User: The target is small ribosomal subunit protein uS8.

Target sequence: MNLSDPVANMLTSIRNANMRGYKTVIFPYSVFKWQICKKLVGNNFLSQCWYDDKNRNIKVDIKYANQNSRIHQIKKISKPSQHIHWQVAELKKNCRGRGFYFISTPFGLLTHREALAKNQGGKIIFFIS

Starting binder: GEPPEEEEEADDEEYAELLRDYLAGSAKLDLSGYSPEDRRIIEAIRAEYRAFLAEYERRRAAQ

In silico complex, binder last:
Amino acid sequence: MNLSDPVANMLTSIRNANMRGYKTVIFPYSVFKWQICKKLVGNNFLSQCWYDDKNRNIKVDIKYANQNSRIHQIKKISKPSQHIHWQVAELKKNCRGRGFYFISTPFGLLTHREALAKNQGGKIIFFIS
Amino acid sequence: GEPPEEEEEADDEEYAELLRDYLAGSAKLDLSGYSPEDRRIIEAIRAEYRAFLAEYERRRAAQ
């Protein structure tokens, strides 16, 4: 982990908690982290997220079904020094597995499947499967 | 790590850059090819992102 990418650090904390079977992960708030957490809840990787205003933390609960979570891999793809932009053709070519790429599009932050449904490419932010 | 405030500022700077990039690309869109509902969504996102950037820049200038 490096200090220049706290979103990447958040995603690693979620991955580590998932590997250990922990339910709740807590990390410092940012608007960017909050937007990502809401999308993970909406796509059923997290069961809920909430903002602890007193401590300025985000708390998330990992979603487990039958003692297994839906999370097998999670990593940030965008970096402050490196940006990846895929057009629709590249999304179709590159996004073929079971996982979800999350993409900044004209419609906001979408999964690659939602982006394809809108016929939009965009900037690749992170991957989760 | 960094103190939480510095982590939030680093995330906010990355998010601000993402939103600036979004707005530059969005400005080039020809919205006439989009449904009225899709146009409303895009315009709402533009407004939300501009509001975040305006507040972010105001906060940074006050520091």

Advisor: The structures and binding effects described here, however plausible, are computed rather than measured.

User: The first trial is D38→N. Binder D38, in helix 2, rests on target F107 and forms a salt bridge with K118. What happens?

Advisor: Predicted affinity falls sharply, and no reliable pose emerges. Asparagine keeps the size but drops the charge, so the salt bridge probably matters.

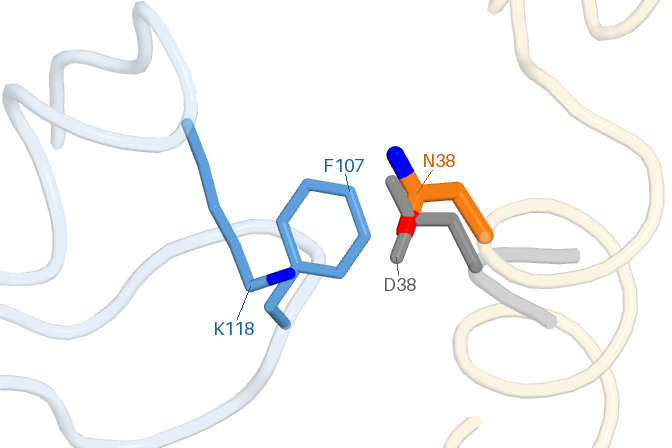
D38→N near target F107 and K118, with the old side chain gray, the new orange and target residues blue. Each close-up shows one of several predicted models, with close polar atoms joined by dashes; only those that persist from model to model count as bonds in the text.

User: What about E8→K in helix 1? The glutamate touches target S30 and pairs with R56.

Advisor: It is inferior by the score. Lysine puts a positive charge beside target R56, and repulsion likely explains the accompanying shift in pose.

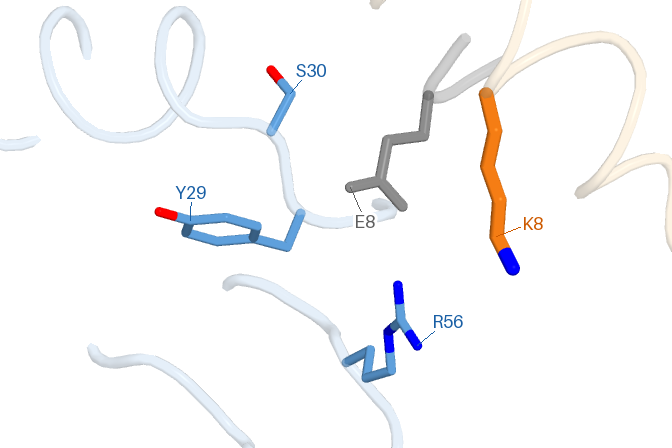
E8→K near target Y29, S30 and R56.

User: And Y49→W, where the helix 2 tyrosine only grazes target G108 and L109?

Advisor: Predicted affinity falls steeply, leaving no dependable pose. Tryptophan may be too bulky, though such faint contacts hardly explain the loss.

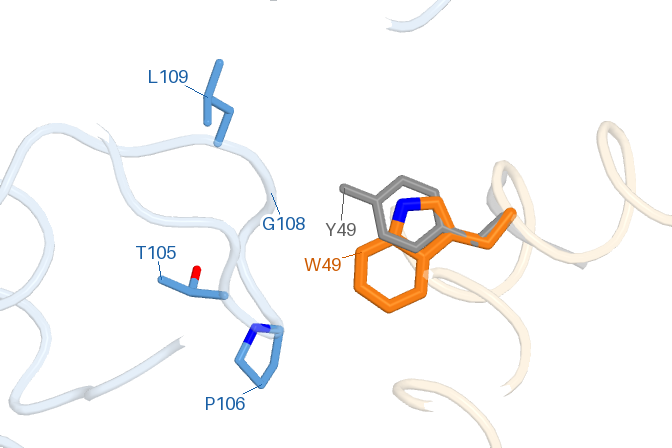
Y49→W near target G108 and L109.

User: Next come D11→A and Y56→F. Binder D11 touches target P6, hydrogen-bonds to S30 and the V7 backbone, and pairs with K33. Binder Y56 has no lasting contact.

Advisor: Predicted affinity rises, and this becomes the parent sequence. A11 keeps only target P6, F56 stays uninvolved, and binder E7 gains target P28. Perhaps burying aspartate costs more than its bonds repay, but neither substitution is tested alone.

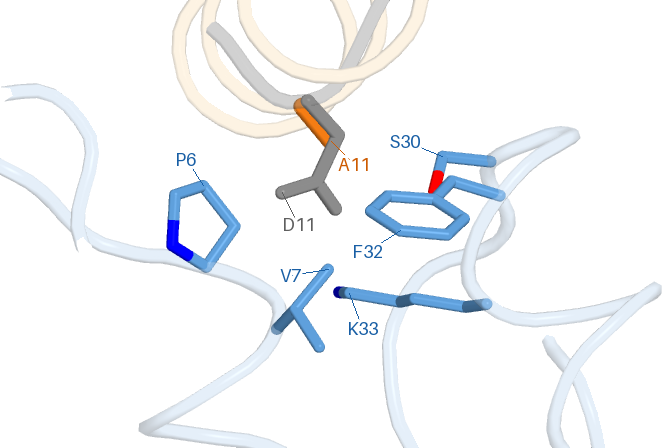
D11→A near target P6, V7, S30 and K33.

User: How do E2→P, P3→S, E6→R and G25→R fare? None of these positions steadily touches the target in the parent sequence.

Advisor: Together they are superior by the score, and all carry forward. P2, in the opening loop, lies against target M1 and L3, while R25 in helix 1 rests on and hydrogen-bonds to target H85. Binder D21 also bonds to that histidine, losing its salt bridge to target K123. Either new patch could contribute.

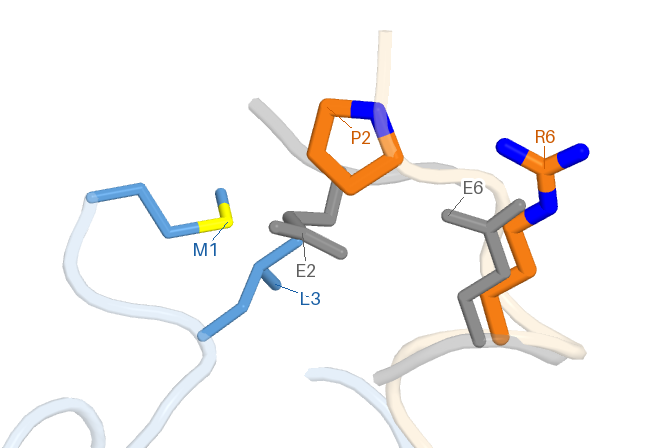
E2→P and E6→R, with target M1 and L3.

User: Now E7→R, Y34→R, I41→E and I42→A? Binder E7 touches target L3 and P28 and pairs with K33. The others surround target F107, with the tyrosine also bonding to Q120 and binder I42 touching target P106.

Advisor: The variant is far inferior by the score and cannot be placed reliably. Stripping the hydrophobic cover from target F107 is a plausible cause, as is repulsion from K33.

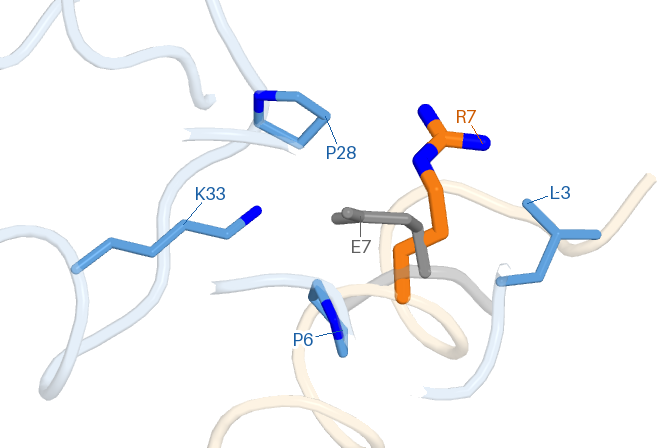
E7→R near target L3, P6, P28 and K33.

User: What of E14→K with Y15→M? The glutamate pairs with target K76 near the acidic D5, and the tyrosine covers target V31 and F32.

Advisor: Predicted affinity falls a long way. In a shifted pose, both new residues touch target P6, and the methionine also meets S30, F32 and K33. Losing either the salt bridge or the aromatic packing could displace helix 1.

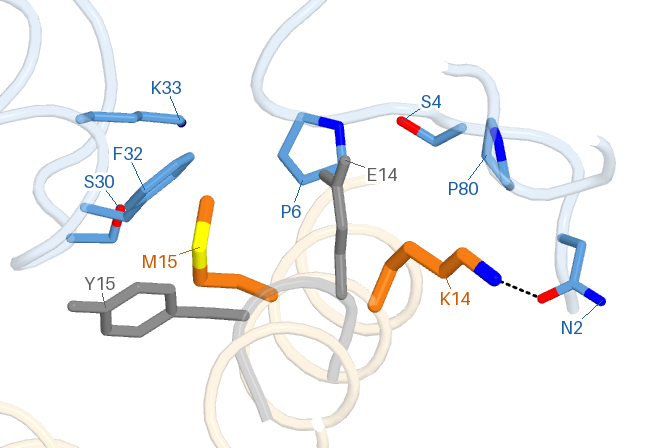
Y15→M and E14→K near target P6, S30, F32 and K33.

User: Suppose E14→Q neutralizes that glutamate, while I41→F enlarges a side chain touching target F107?

Advisor: By the score, that is far inferior. The binder docks differently, with Q14 lacking a steady partner and F41 against target V31, F32, Q35, G108 and L109. The ring may favor another site, but the lost charge could also be responsible.

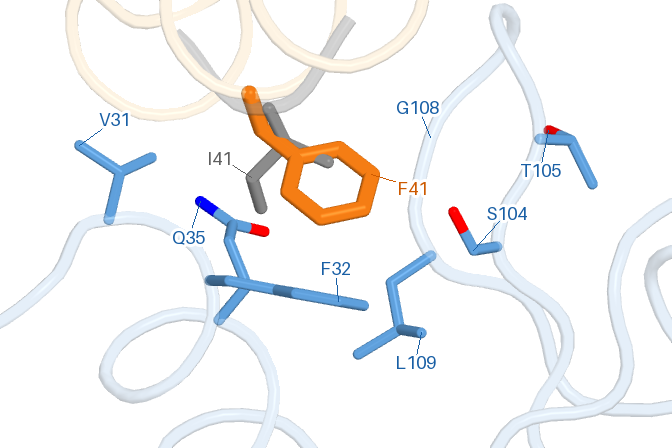
I41→F near target V31, F32, Q35, G108 and L109, with the old binder overlaid on the new pose.

User: Then R25→Y, replacing the arginine bonded to target H85?

Advisor: Predicted affinity falls. Tyrosine leans on target P106 instead, suggesting that the histidine contact is worth more.

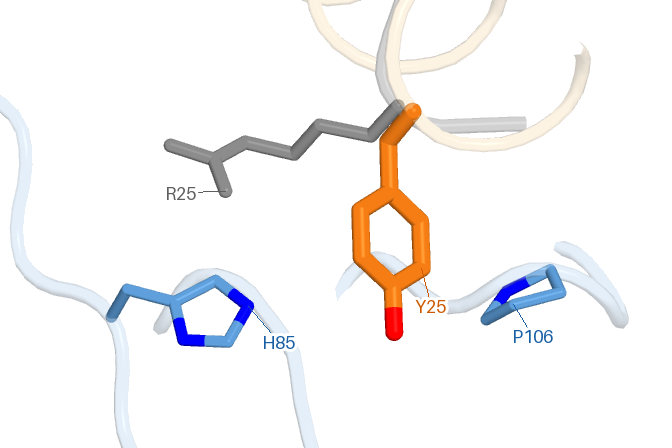
R25→Y near target H85 and P106.

User: Consider P2→G, L18→F, Y22→R and D38→N. The proline touches target M1 and L3, and the leucine target F32, K123 and I125. The tyrosine meets target T105 and P106, bonding to the latter's backbone, and the aspartate holds target F107 and K118.

Advisor: A large fall in predicted affinity follows. The pose shifts, G2 and N38 lose their partners, F18 merely brushes target S104, and R22 retains only packing against target P106. D38→N, damaging alone earlier, might suffice to explain this.

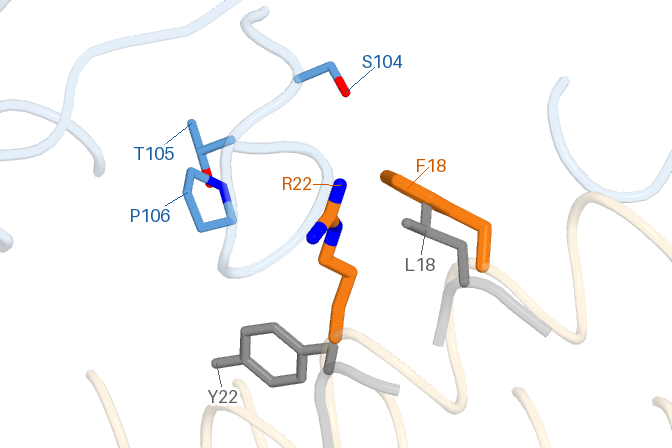
L18→F and Y22→R near target S104, T105 and P106, with the old binder overlaid on the new pose.

User: What does L18→G alone do at that patch of target F32, K123 and I125?

Advisor: It proves inferior by the score. Glycine scarcely reaches target K123, so the likely cost is lost hydrophobic packing, perhaps with a less stable helix.

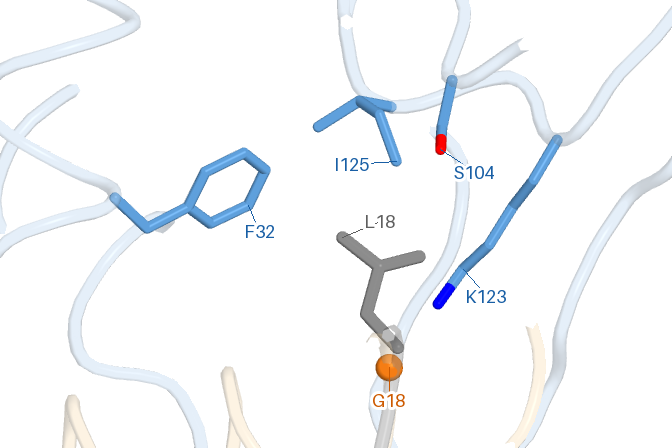
L18→G near target F32, S104, K123 and I125.

User: And Y22→T, replacing the ring against target T105 and P106?

Advisor: Predicted affinity rises, so T22 joins the parent sequence. It keeps target T105 and hydrogen-bonds to S104. Binder L18 now touches that serine too, although binder I42 loses target P106. The shorter side chain may let helix 1 settle closer.

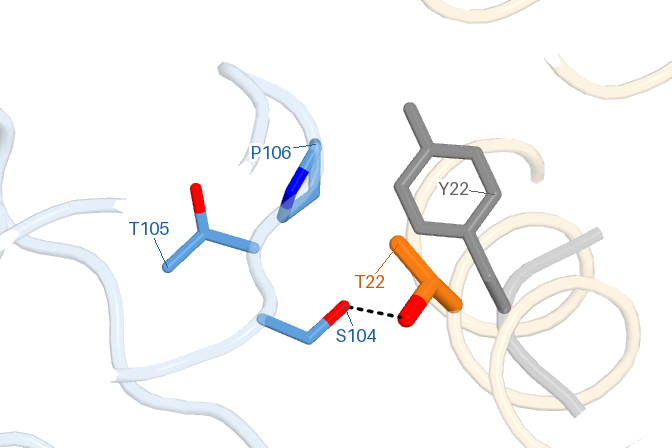
Y22→T near target S104, T105 and P106.

User: How about R6→A, E7→K, E17→R and I45→V? Binder R6 has no steady partner, E7 touches target P6 and pairs with K33, binder E17 bonds to target H83, and the isoleucine meets target F107 and G108.

Advisor: This combination is far inferior by the score, with no trustworthy pose. Reversed charges and thinner packing are both possible causes, and they cannot be separated here.

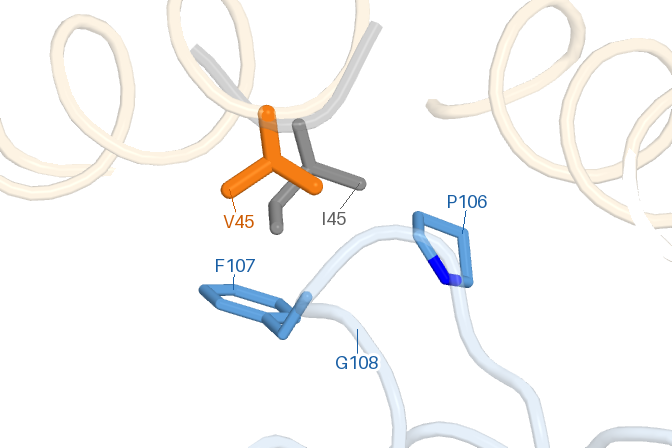
I45→V near target P106, F107 and G108, with the variant overlaid on the earlier pose.

User: Next are A11→V and Y15→Q. The alanine touches target P6, and the tyrosine target V31 and F32.

Advisor: Predicted affinity falls heavily. Valine still meets target P6, while glutamine touches target F32 and bonds to its backbone but gives up V31. The missing ring may be the cost, though valine also suits helices less well than alanine.

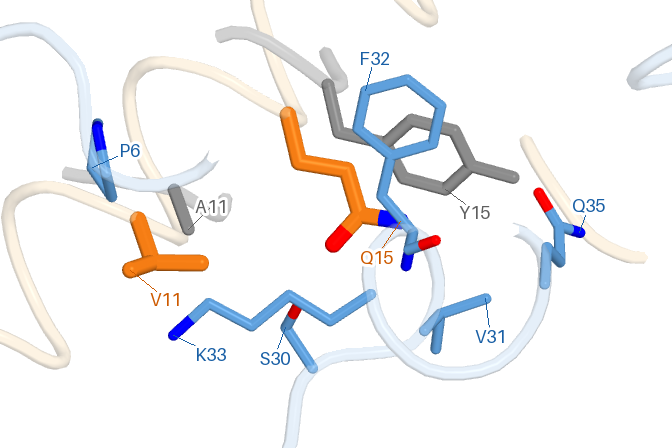
Y15→Q and A11→V near target P6, V31 and F32.

User: What about E7→Q by itself, at the contact with target P6 and K33?

Advisor: Predicted affinity is essentially unchanged, and the parent sequence stays. Glutamine keeps target P6 without the salt bridge, which therefore seems dispensable.

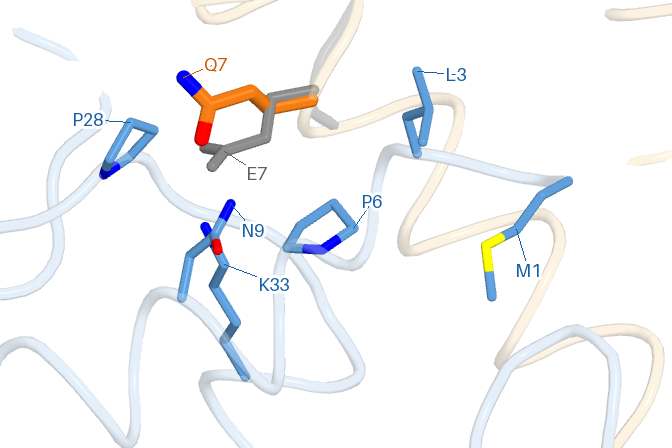
E7→Q near target P6, P28 and K33.

User: Now E14→Q with T22→E? The glutamate pairs with target K76 and touches F32 and P80, while the threonine engages target S104 and T105.

Advisor: The pair is far inferior by the score. In a different pose, Q14 has no steady contact, and E22 bonds to target H85 and touches P106. Either lost polar interaction might have held helix 1 in register.

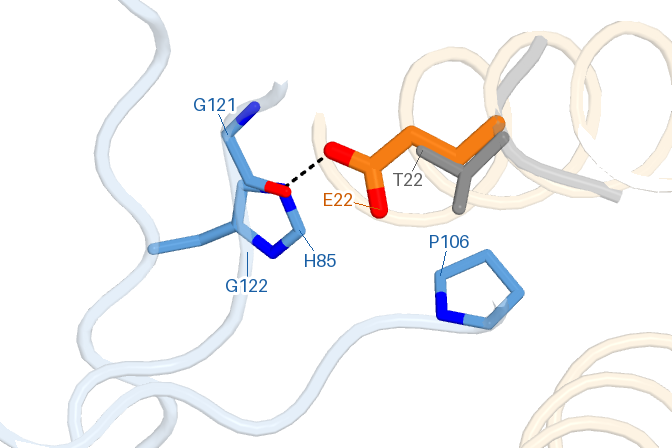
T22→E near target H85 and P106, with the old binder overlaid on the new pose.

User: And P2→G alone, where proline touches target L3?

Advisor: The score is about level, and the parent sequence keeps P2. Glycine loses the contact, which apparently contributes little.

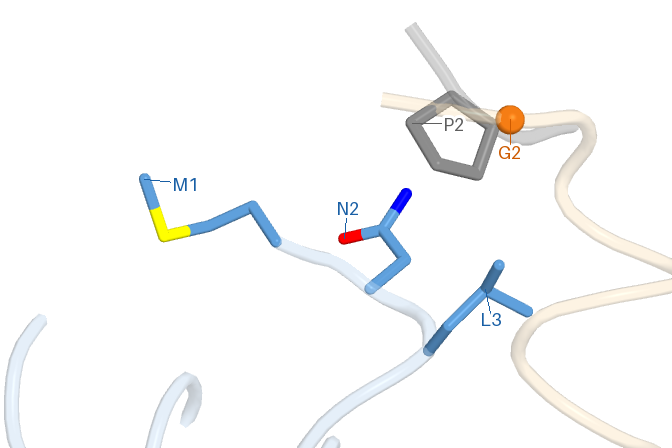
P2→G near target M1, N2 and L3.

User: What does E7→D do, shortening the acid beside target P6 and K33?

Advisor: Predicted affinity holds roughly steady, so E7 stays. Aspartate preserves both contacts and adds target P28, suggesting that side-chain length matters little here.

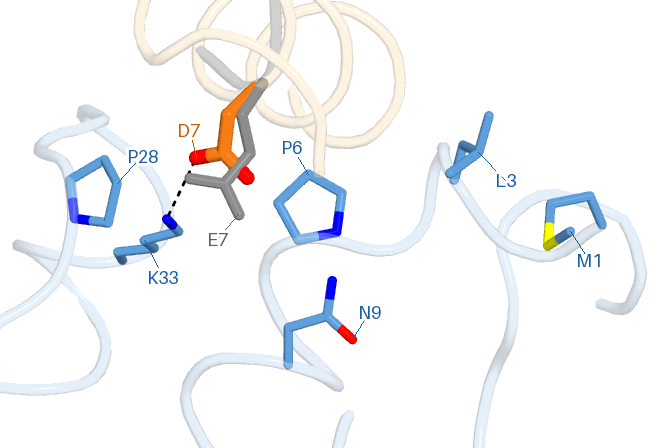
E7→D near target P6, P28 and K33.

User: Which design is best overall, and what does this target want?

Advisor: The best carries E2→P, P3→S, E6→R, D11→A, Y22→T, G25→R and Y56→F, and is far superior to the start by the score.

Final binder: GPSPEREEEAADEEYAELLRDTLARSAKLDLSGYSPEDRRIIEAIRAEYRAFLAEFERRRAAQ

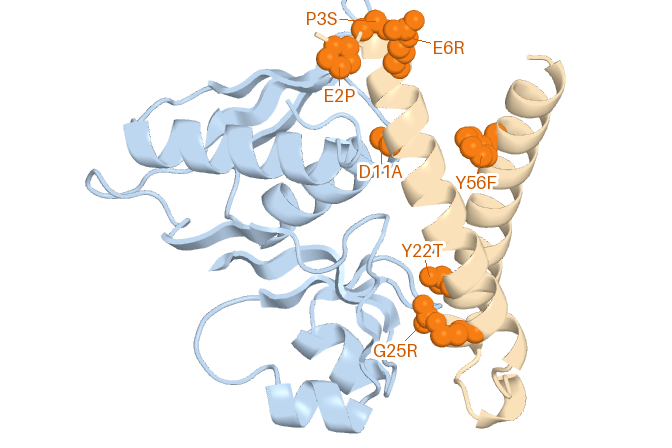
The final complex, with the target pale blue, the binder pale orange and side chains that differ from the start as orange spheres.

The predictions favor two hydrophobic patches. Binder Y15 and L18 cover the area around target F32, while binder Y34, I41, I42 and I45 surround target F107. Of these, only L18 is tested alone.

Around them, the predictions favor acids at binder positions 8 and 38, facing target R56 and K118, and probably at 14, facing target K76. Threonine suits position 22 beside target S104, arginine suits 25 beside target H85, and alanine appears to suit 11. Binder position 2 tolerates glycine, and 7 tolerates glutamine or aspartate.

They argue against a positive charge at binder position 8, neutralizing 38, glycine at 18, tyrosine at 25 and tryptophan at 49. Less certainly, since those substitutions come in groups, they discourage replacing binder E14, Y15 or the hydrophobic residues around target F107.